Side-chain substitutions in a nanobody directed at NATD1

The surface covered by the binder lies where a helix of the target turns into a strand, and takes in neighboring loops and a stretch near the C terminus. It mixes leucines and aromatic rings with exposed backbone and acidic side chains. The target is protein NATD1 from Drosophilinae, possibly a single domain of it, and the binder is a nanobody (VHH). Every structure and every statement about binding below comes from computation, not from measurement.

Target sequence: MNYALGLGEERSYGTHIVIRHTRDRFYTDINEIRAELQYTIRDGVMTIRSTNVPKELGGHGIGKLLAKAALDYALLNGQFIVIKCRFVQYYIDKYEPQYAEYILK

Starting nanobody sequence: QVQLVESGGGLVQAGGSLRLSCAASGSTFIILKMGWYRQAPGKQRELVAAINNGGQTVYADSVKGRFTISRDNAKNTVYLQMNSLKPGDTAVYYCNLLALLGGRLVSYWGQGTQVTVSS

Backbone model:
Amino acid sequence: MNYALGLGEERSYGTHIVIRHTRDRFYTDINEIRAELQYTIRDGVMTIRSTNVPKELGGHGIGKLLAKAALDYALLNGQFIVIKCRFVQYYIDKYEPQYAEYILK
Amino acid sequence: QVQLVESGGGLVQAGGSLRLSCAASGSTFIILKMGWYRQAPGKQRELVAAINNGGQTVYADSVKGRFTISRDNAKNTVYLQMNSLKPGDTAVYYCNLLALLGGRLVSYWGQGTQVTVSS
Repeated sequence: MNYALGLGEERSYGTHIVIRHTRDRFYTDINEIRAELQYTIRDGVMTIRSTNVPKELGGHGIGKLLAKAALDYALLNGQFIVIKCRFVQYYIDKYEPQYAEYILK
Repeated sequence: QVQLVESGGGLVQAGGSLRLSCAASGSTFIILKMGWYRQAPGKQRELVAAINNGGQTVYADSVKGRFTISRDNAKNTVYLQMNSLKPGDTAVYYCNLLALLGGRLVSYWGQGTQVTVSS
């Protein structure tokens, strides 16, 4: 998970990744192409439902950034977490096992 | 630093009840969630019940209807009322706290309290 930029390249503007969220998704737009993670919240439970990173944005760690943003947001807001998204479960298992204690089974 | 002290464990016959308490003390912190986990010999630690700042609760399927989690915000204390205890509830029960301390997420664990349910 290392780089918002096109790894090792410099651009004069618009080259860093900004993750934003709405009531049902975390997302970033790069060159008008959107990568996003969808979720719902009900009764204090955030259910992470899907992660979609188009091929054009692949290979840059964007999915990991989306997963981290959603997980951290849930924890900072005292939400319980359910994972329905295979990518985010893989992310926790491989990269961030400390989240596992806070995931409902 | 934050310290968690569990109490209320012990030996009880099947069908009996116990009430666990977990008091959080230490530096100024904002509690986000408190919960109870348990671990039986040779098994993985599992979530039993948790309660968040909004008073919302979650329970493991194996304890629903028998265990009730509650919180006293003024005392920073969480309770677990365990009714209709079964031998399968035998485990060390650990309190867990997720909190903000100085703007950072921190997680603290108690040292555990033994619950033993005899047949």

Residues are numbered sequentially along each chain, with no antibody numbering scheme. Each mutant is compared with the parent sequence, meaning the best design up to that point.

The predicted binding verdict for V58→I is that it worsens. In CDR2, both valine and isoleucine rest against target F80 and L104, so the added carbon gains no new partner. Binder K33 meanwhile loses its hydrogen bond to the backbone of target Q79, which suggests that the larger side chain nudges the interface out of register.

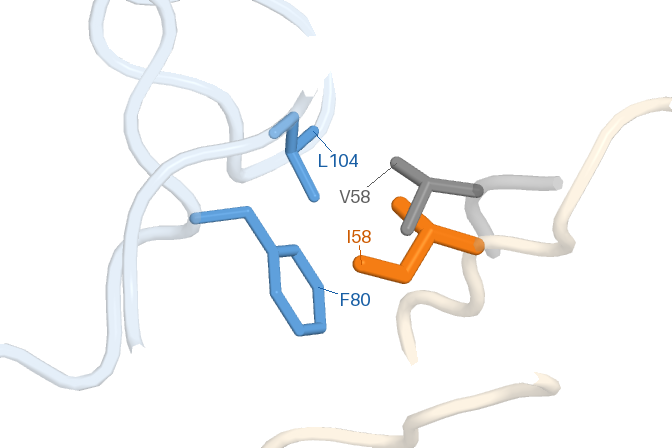
V58→I beside target F80 and L104, with the old side chain in gray, the new one in orange and target residues in blue. These views use one predicted model apiece and draw its polar contacts as dashes; some don't hold up in repeat predictions, and the text doesn't count them.

The N96→E variant is expected to bind less tightly than the parent sequence. This CDR3 position only grazes target Y102 with either side chain, and binder K33 no longer lies against target G78. An added negative charge may be unwelcome near the acidic target E101, although no direct contact shows this.

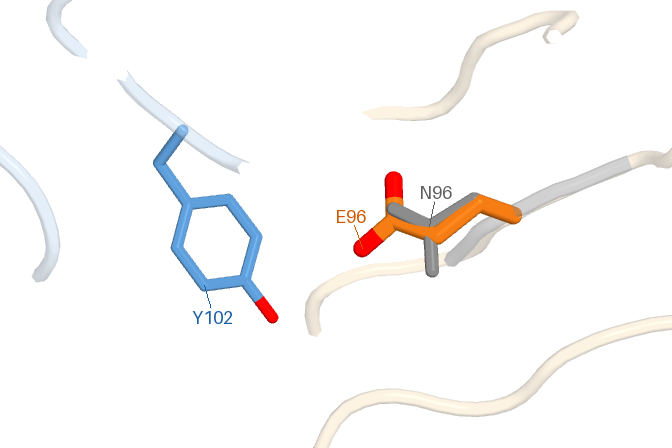
N96→E near target Y102, with the old binder laid onto the new pose.

With S107→W in place, the parent sequence is predicted to remain the better binder. The CDR3 serine forms a hydrogen bond with target Y102, whereas the mutant cannot be placed on the target with confidence. Tryptophan removes the small hydroxyl and may be too bulky for this spot.

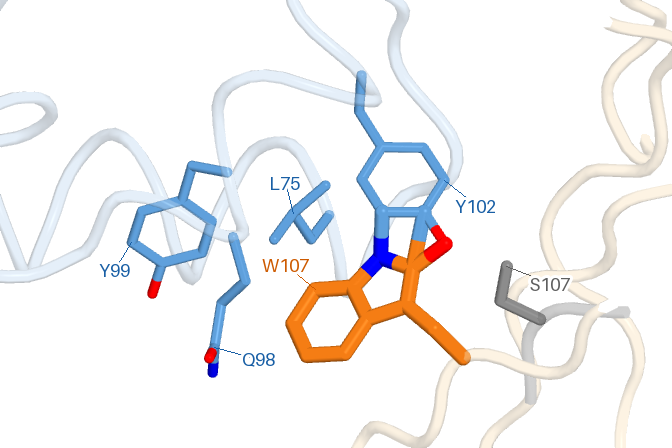
S107→W with target L75, Q98, Y99 and Y102.

Introduced together, N52→R and L100→I give a predicted affinity that is severely compromised. In the parent sequence, N52 of CDR2 hydrogen-bonds to the backbone of target G78 and lies against F80, while L100 of CDR3 leans on target L76. The mutant has no reliable docked arrangement, and the loss cannot be assigned to either substitution alone.

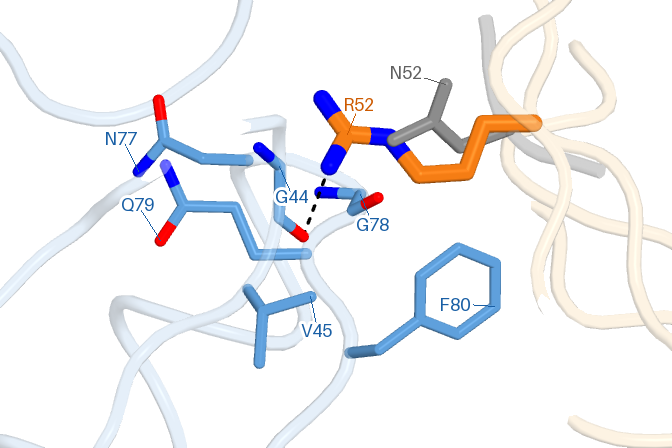
N52→R with target G44, V45, N77, G78, Q79 and F80.

The computed effect of T57→A on binding is unfavorable. The CDR2 threonine only brushes target F80, and alanine keeps no stable contact. So marginal a contact hardly explains the result; threonine may instead help hold the local backbone in shape.

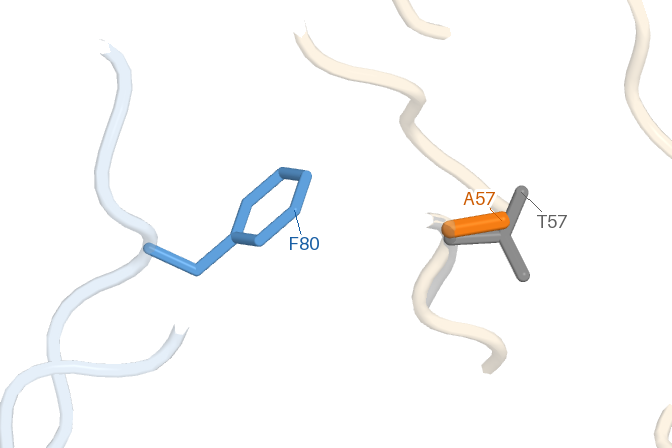
T57→A near target F80.

For N96→G, the modelled verdict is much weaker binding. Asparagine's light touch on target Y102 gives way to a complex whose geometry is uncertain. The loss exceeds what that contact would suggest, and one possibility is that glycine loosens the base of CDR3.

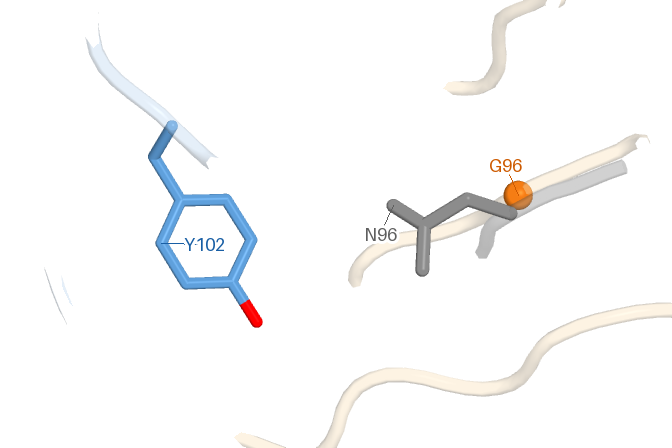
N96→G near target Y102.

The N52→T variant should, by prediction, bind far less tightly than the parent sequence. No dependable pose remains once the asparagine that engages the target G78 backbone and F80 ring is gone. Threonine is polar but shorter and branched, and probably cannot reproduce the geometry of the amide. A change at this position is thus enough for a large loss even with binder L100 intact.

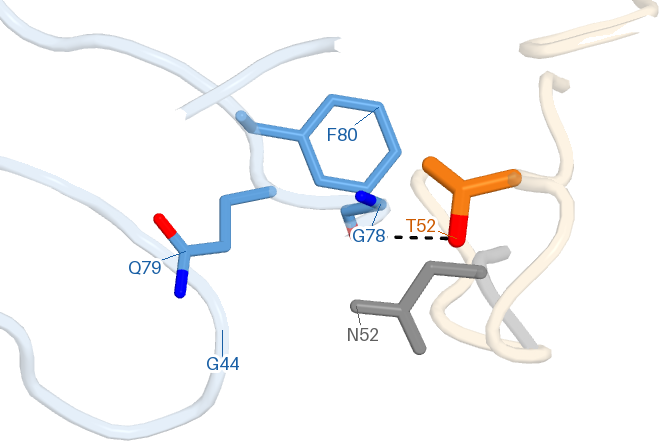
N52→T with target G44, G78, Q79 and F80.

If L100→T is made, the parent sequence is predicted to be outperformed. Leucine sits against target L76, while threonine scarcely reaches it, so the contacts do not explain the gain. A smaller, more polar residue may suit the conformation or solvent exposure of this part of CDR3. T100 is carried forward into the parent sequence.

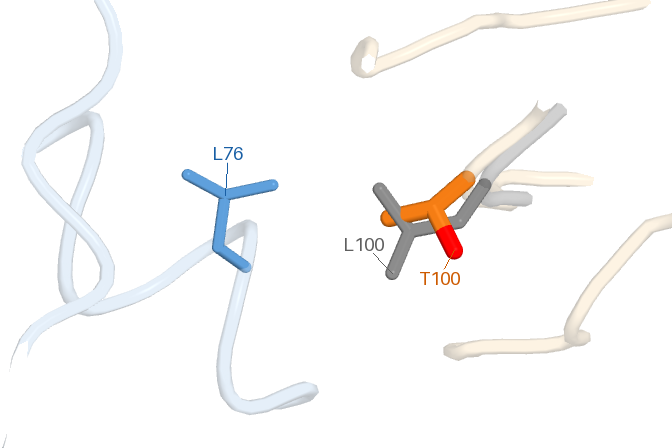
L100→T beside target L76.

Combined in the binder, T100→K and L105→T give a computed affinity that is greatly reduced. T100 has little contact to lose, but L105 of CDR3 covers target L75 and L76, and the mutant finds no well-defined position on the target. Removing a hydrophobic partner from these helix leucines is a plausible cause, though the new lysine may also contribute.

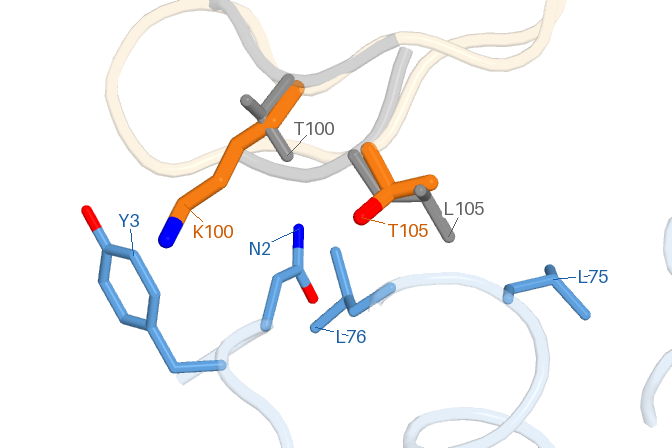
L105→T and T100→K with target N2, Y3, L75 and L76.

The predicted effect of K33→I on binding is favorable. In CDR1, isoleucine keeps lysine's contacts with target G78 and F80 but gives up the hydrogen bond to the Q79 backbone. Binder Q56 gains a hydrogen bond to the backbone of target G44. A compact hydrocarbon probably suits the phenylalanine ring better than a flexible, charged chain that is costly to bury. I33 joins T100 in the parent sequence.

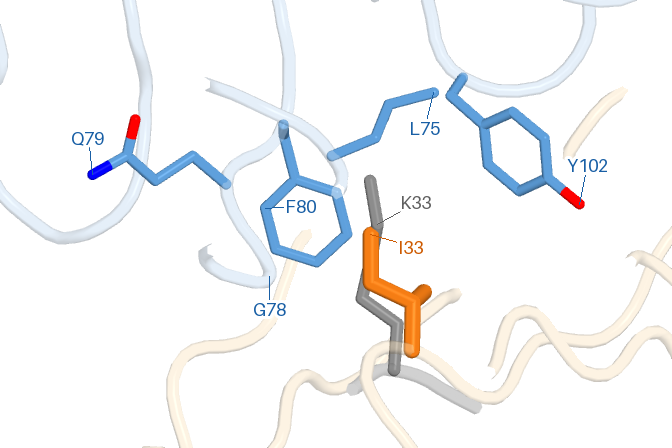
K33→I with target L75, G78, Q79, F80 and Y102.

The computed verdict for N96→K with T100→L is a large loss of binding. In the current parent sequence, N96 hydrogen-bonds to target Y102. Lysine instead lies along E101 and Y102 and forms a salt bridge with E101, while the binder framework loses both the R45 salt bridge to that glutamate and the Y37 packing against it. The restored leucine, like threonine, hardly meets target L76. Lysine appears to displace existing contacts, but the reversal of an earlier gain at position 100 may share the responsibility.

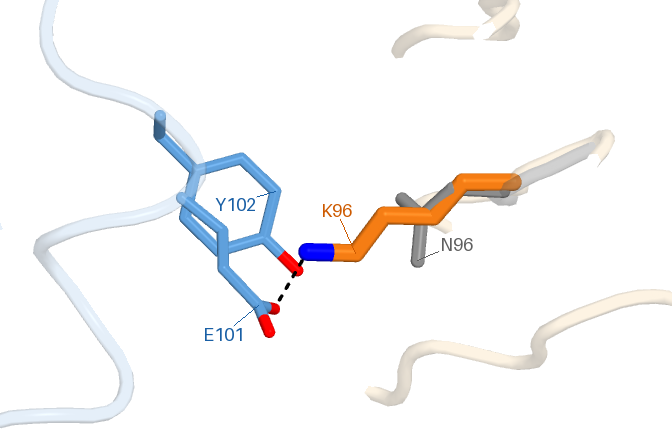
N96→K with target E101 and Y102.

The V58→R variant is expected to bind more weakly than the parent sequence. Arginine contacts the same target residues as valine, F80 and L104, and forms no salt bridge. It brings bulk and charge to a hydrophobic site, and taken with the isoleucine result it suggests that extra size is unwelcome here.

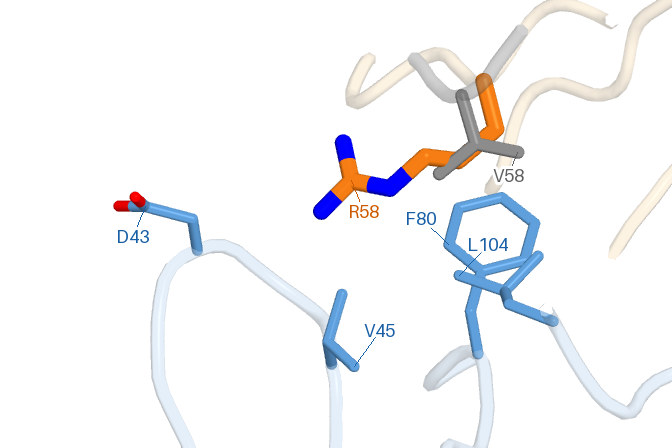
V58→R with target D43, V45, F80 and L104.

If I33→H and N96→V are both made, the parent sequence is predicted to be by far the better binder. Histidine keeps the contact with target F80 but not with G78, and valine loses asparagine's hydrogen bond to Y102 without a lasting replacement. Binder S107 now presses against Y102, but the R45 salt bridge to target E101 disappears, and binder L98 and L105 slip off target L75 and L76, respectively. The disturbance is widespread and cannot be divided between the two substitutions.

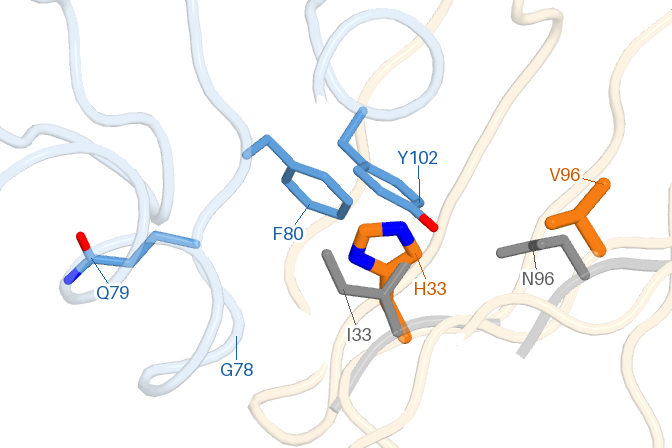
I33→H and N96→V with target G78, Q79, F80 and Y102.

Introduced into the binder, V58→A gives a predicted affinity that is essentially conserved. Alanine still reaches target F80 and L104, so a methyl group seems sufficient at a site where the larger side chains fare worse. With no clear gain, the parent sequence keeps valine.

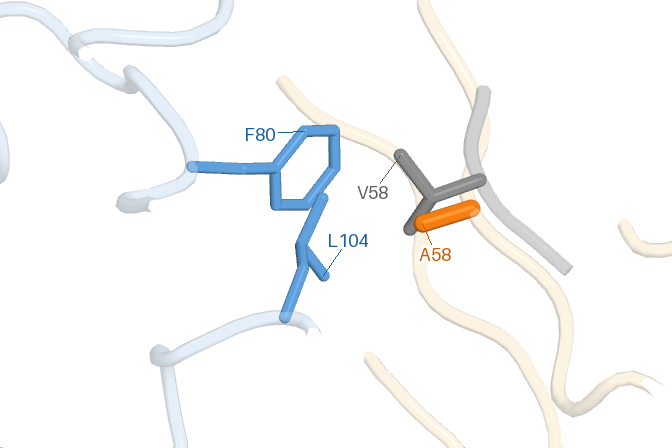
V58→A beside target F80 and L104.

The modelled effect of N96→R on binding is unfavorable. Arginine retains a hydrogen bond to target Y102, lies against both E101 and Y102, and forms a salt bridge with E101. As in the lysine mutant, however, binder R45 loses its own salt bridge to E101. The new ion pair therefore seems to replace an existing one, while fitting a long charged chain where a short neutral amide serves better.

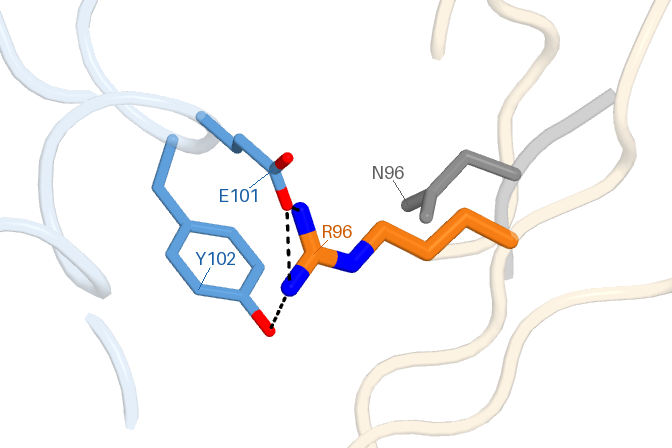
N96→R with target E101 and Y102.

The predicted verdict for L105→F is weaker binding. Phenylalanine preserves the contacts with target L75 and L76 and extends to D72, so a wider footprint does not in itself help. The contacts leave the loss unexplained, though the ring offers no hydrogen-bond donor to the aspartate it approaches.

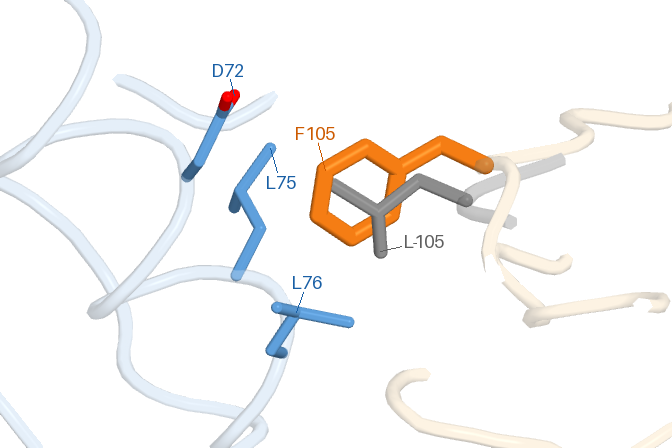
L105→F with target D72, L75 and L76.

The variant carrying G102→R and L105→W is expected to bind more tightly than the parent sequence. In CDR3, glycine has no persistent contact and arginine only skims target Y3. Tryptophan keeps leucine's hold on target L75 and L76, spreads onto D72, Q98 and Y99, and hydrogen-bonds to D72. Unlike phenylalanine, it has a ring NH to donate and reaches the second helix. These contacts make tryptophan the likelier source of the gain, but neither substitution is tested alone. Both enter the parent sequence.

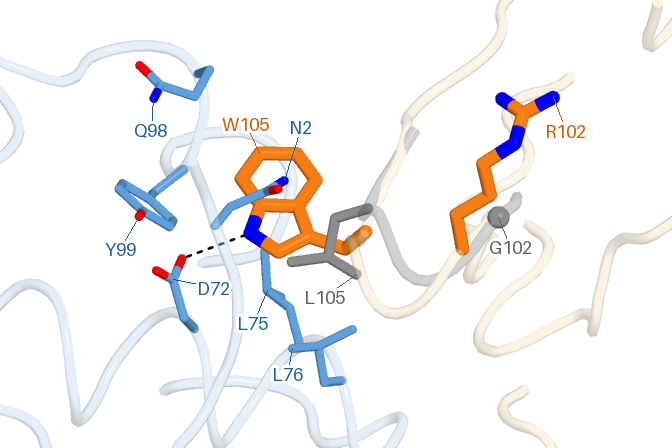
L105→W and G102→R with target N2, D72, L75, L76, Q98 and Y99.

If R104→I and W105→V are made, the parent sequence is predicted to stay ahead. R104 of CDR3 rests on target Y3, a contact that isoleucine does not sustain. Valine touches only target L76, forfeiting the hydrogen bond to D72 and the packing against D72, L75, Q98 and Y99. The shrunken footprint at position 105 is a reasonable explanation, although the substitutions are not separated.

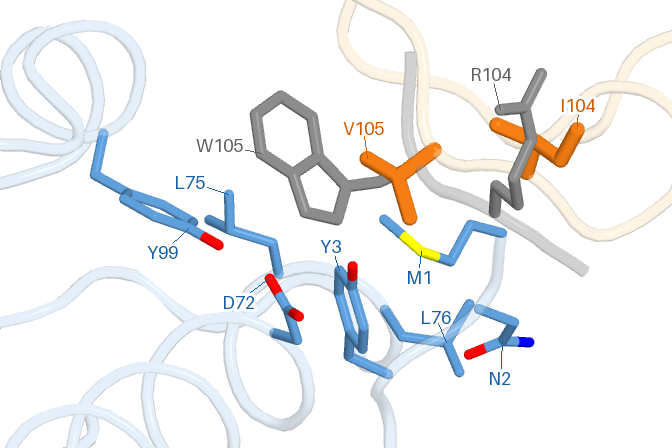
W105→V and R104→I with target M1, N2, Y3, D72, L75, L76 and Y99.

On its own, R104→G gives a computed affinity that is about unchanged. Glycine leaves target Y3 and lightly brushes L76, and binder W105 loses its packing against D72 while keeping the hydrogen bond. The arginine contact thus appears dispensable, which points toward W105→V as the main cost in the preceding mutant, although isoleucine and glycine need not behave alike. The parent sequence retains R104.

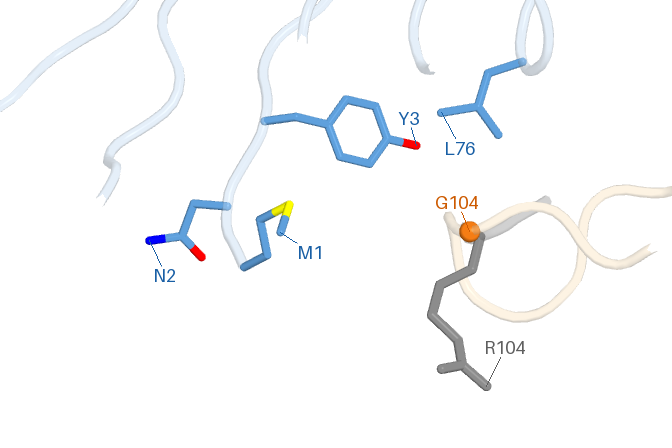
R104→G with target M1, N2, Y3 and L76.

The best design overall carries K33→I, L100→T, G102→R and L105→W. It is predicted to bind far better than the starting nanobody, and its interface is modelled with confidence.

Final nanobody sequence: QVQLVESGGGLVQAGGSLRLSCAASGSTFIILIMGWYRQAPGKQRELVAAINNGGQTVYADSVKGRFTISRDNAKNTVYLQMNSLKPGDTAVYYCNLLATLRGRWVSYWGQGTQVTVSS

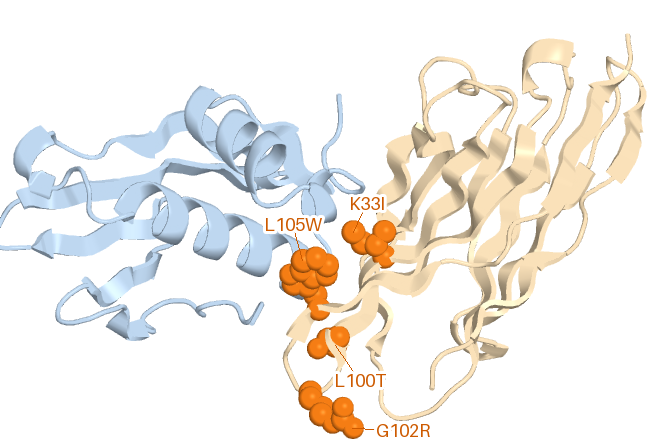
The final complex, with the target in pale blue, the binder in pale orange and the side chains that differ from the start as orange spheres.

Around target G78 and F80, the predictions favor compact side chains: a hydrophobic isoleucine at binder position 33, asparagine at 52 to hydrogen-bond with the backbone, and valine or alanine at 58, with threonine retained at 57. Against target L75 and L76, they favor a hydrophobic cover from binder L32, L98 and W105. The tryptophan, adopted together with R102, also donates a hydrogen bond to target D72 and reaches Q98 and Y99. Binder position 100 does better with threonine than leucine despite making less contact, and the arginine at 104 can be spared.

At target E101 and Y102, the predictions favor small, neutral polar residues, binder N96 and S107, hydrogen-bonded to the tyrosine, with the glutamate left to framework Y37, R45 and W109. They disfavor added bulk at binder positions 58 and 107, phenylalanine at 105, and loss of the asparagine at either 52 or 96, including basic residues at 96 that appear to compete with R45 for target E101.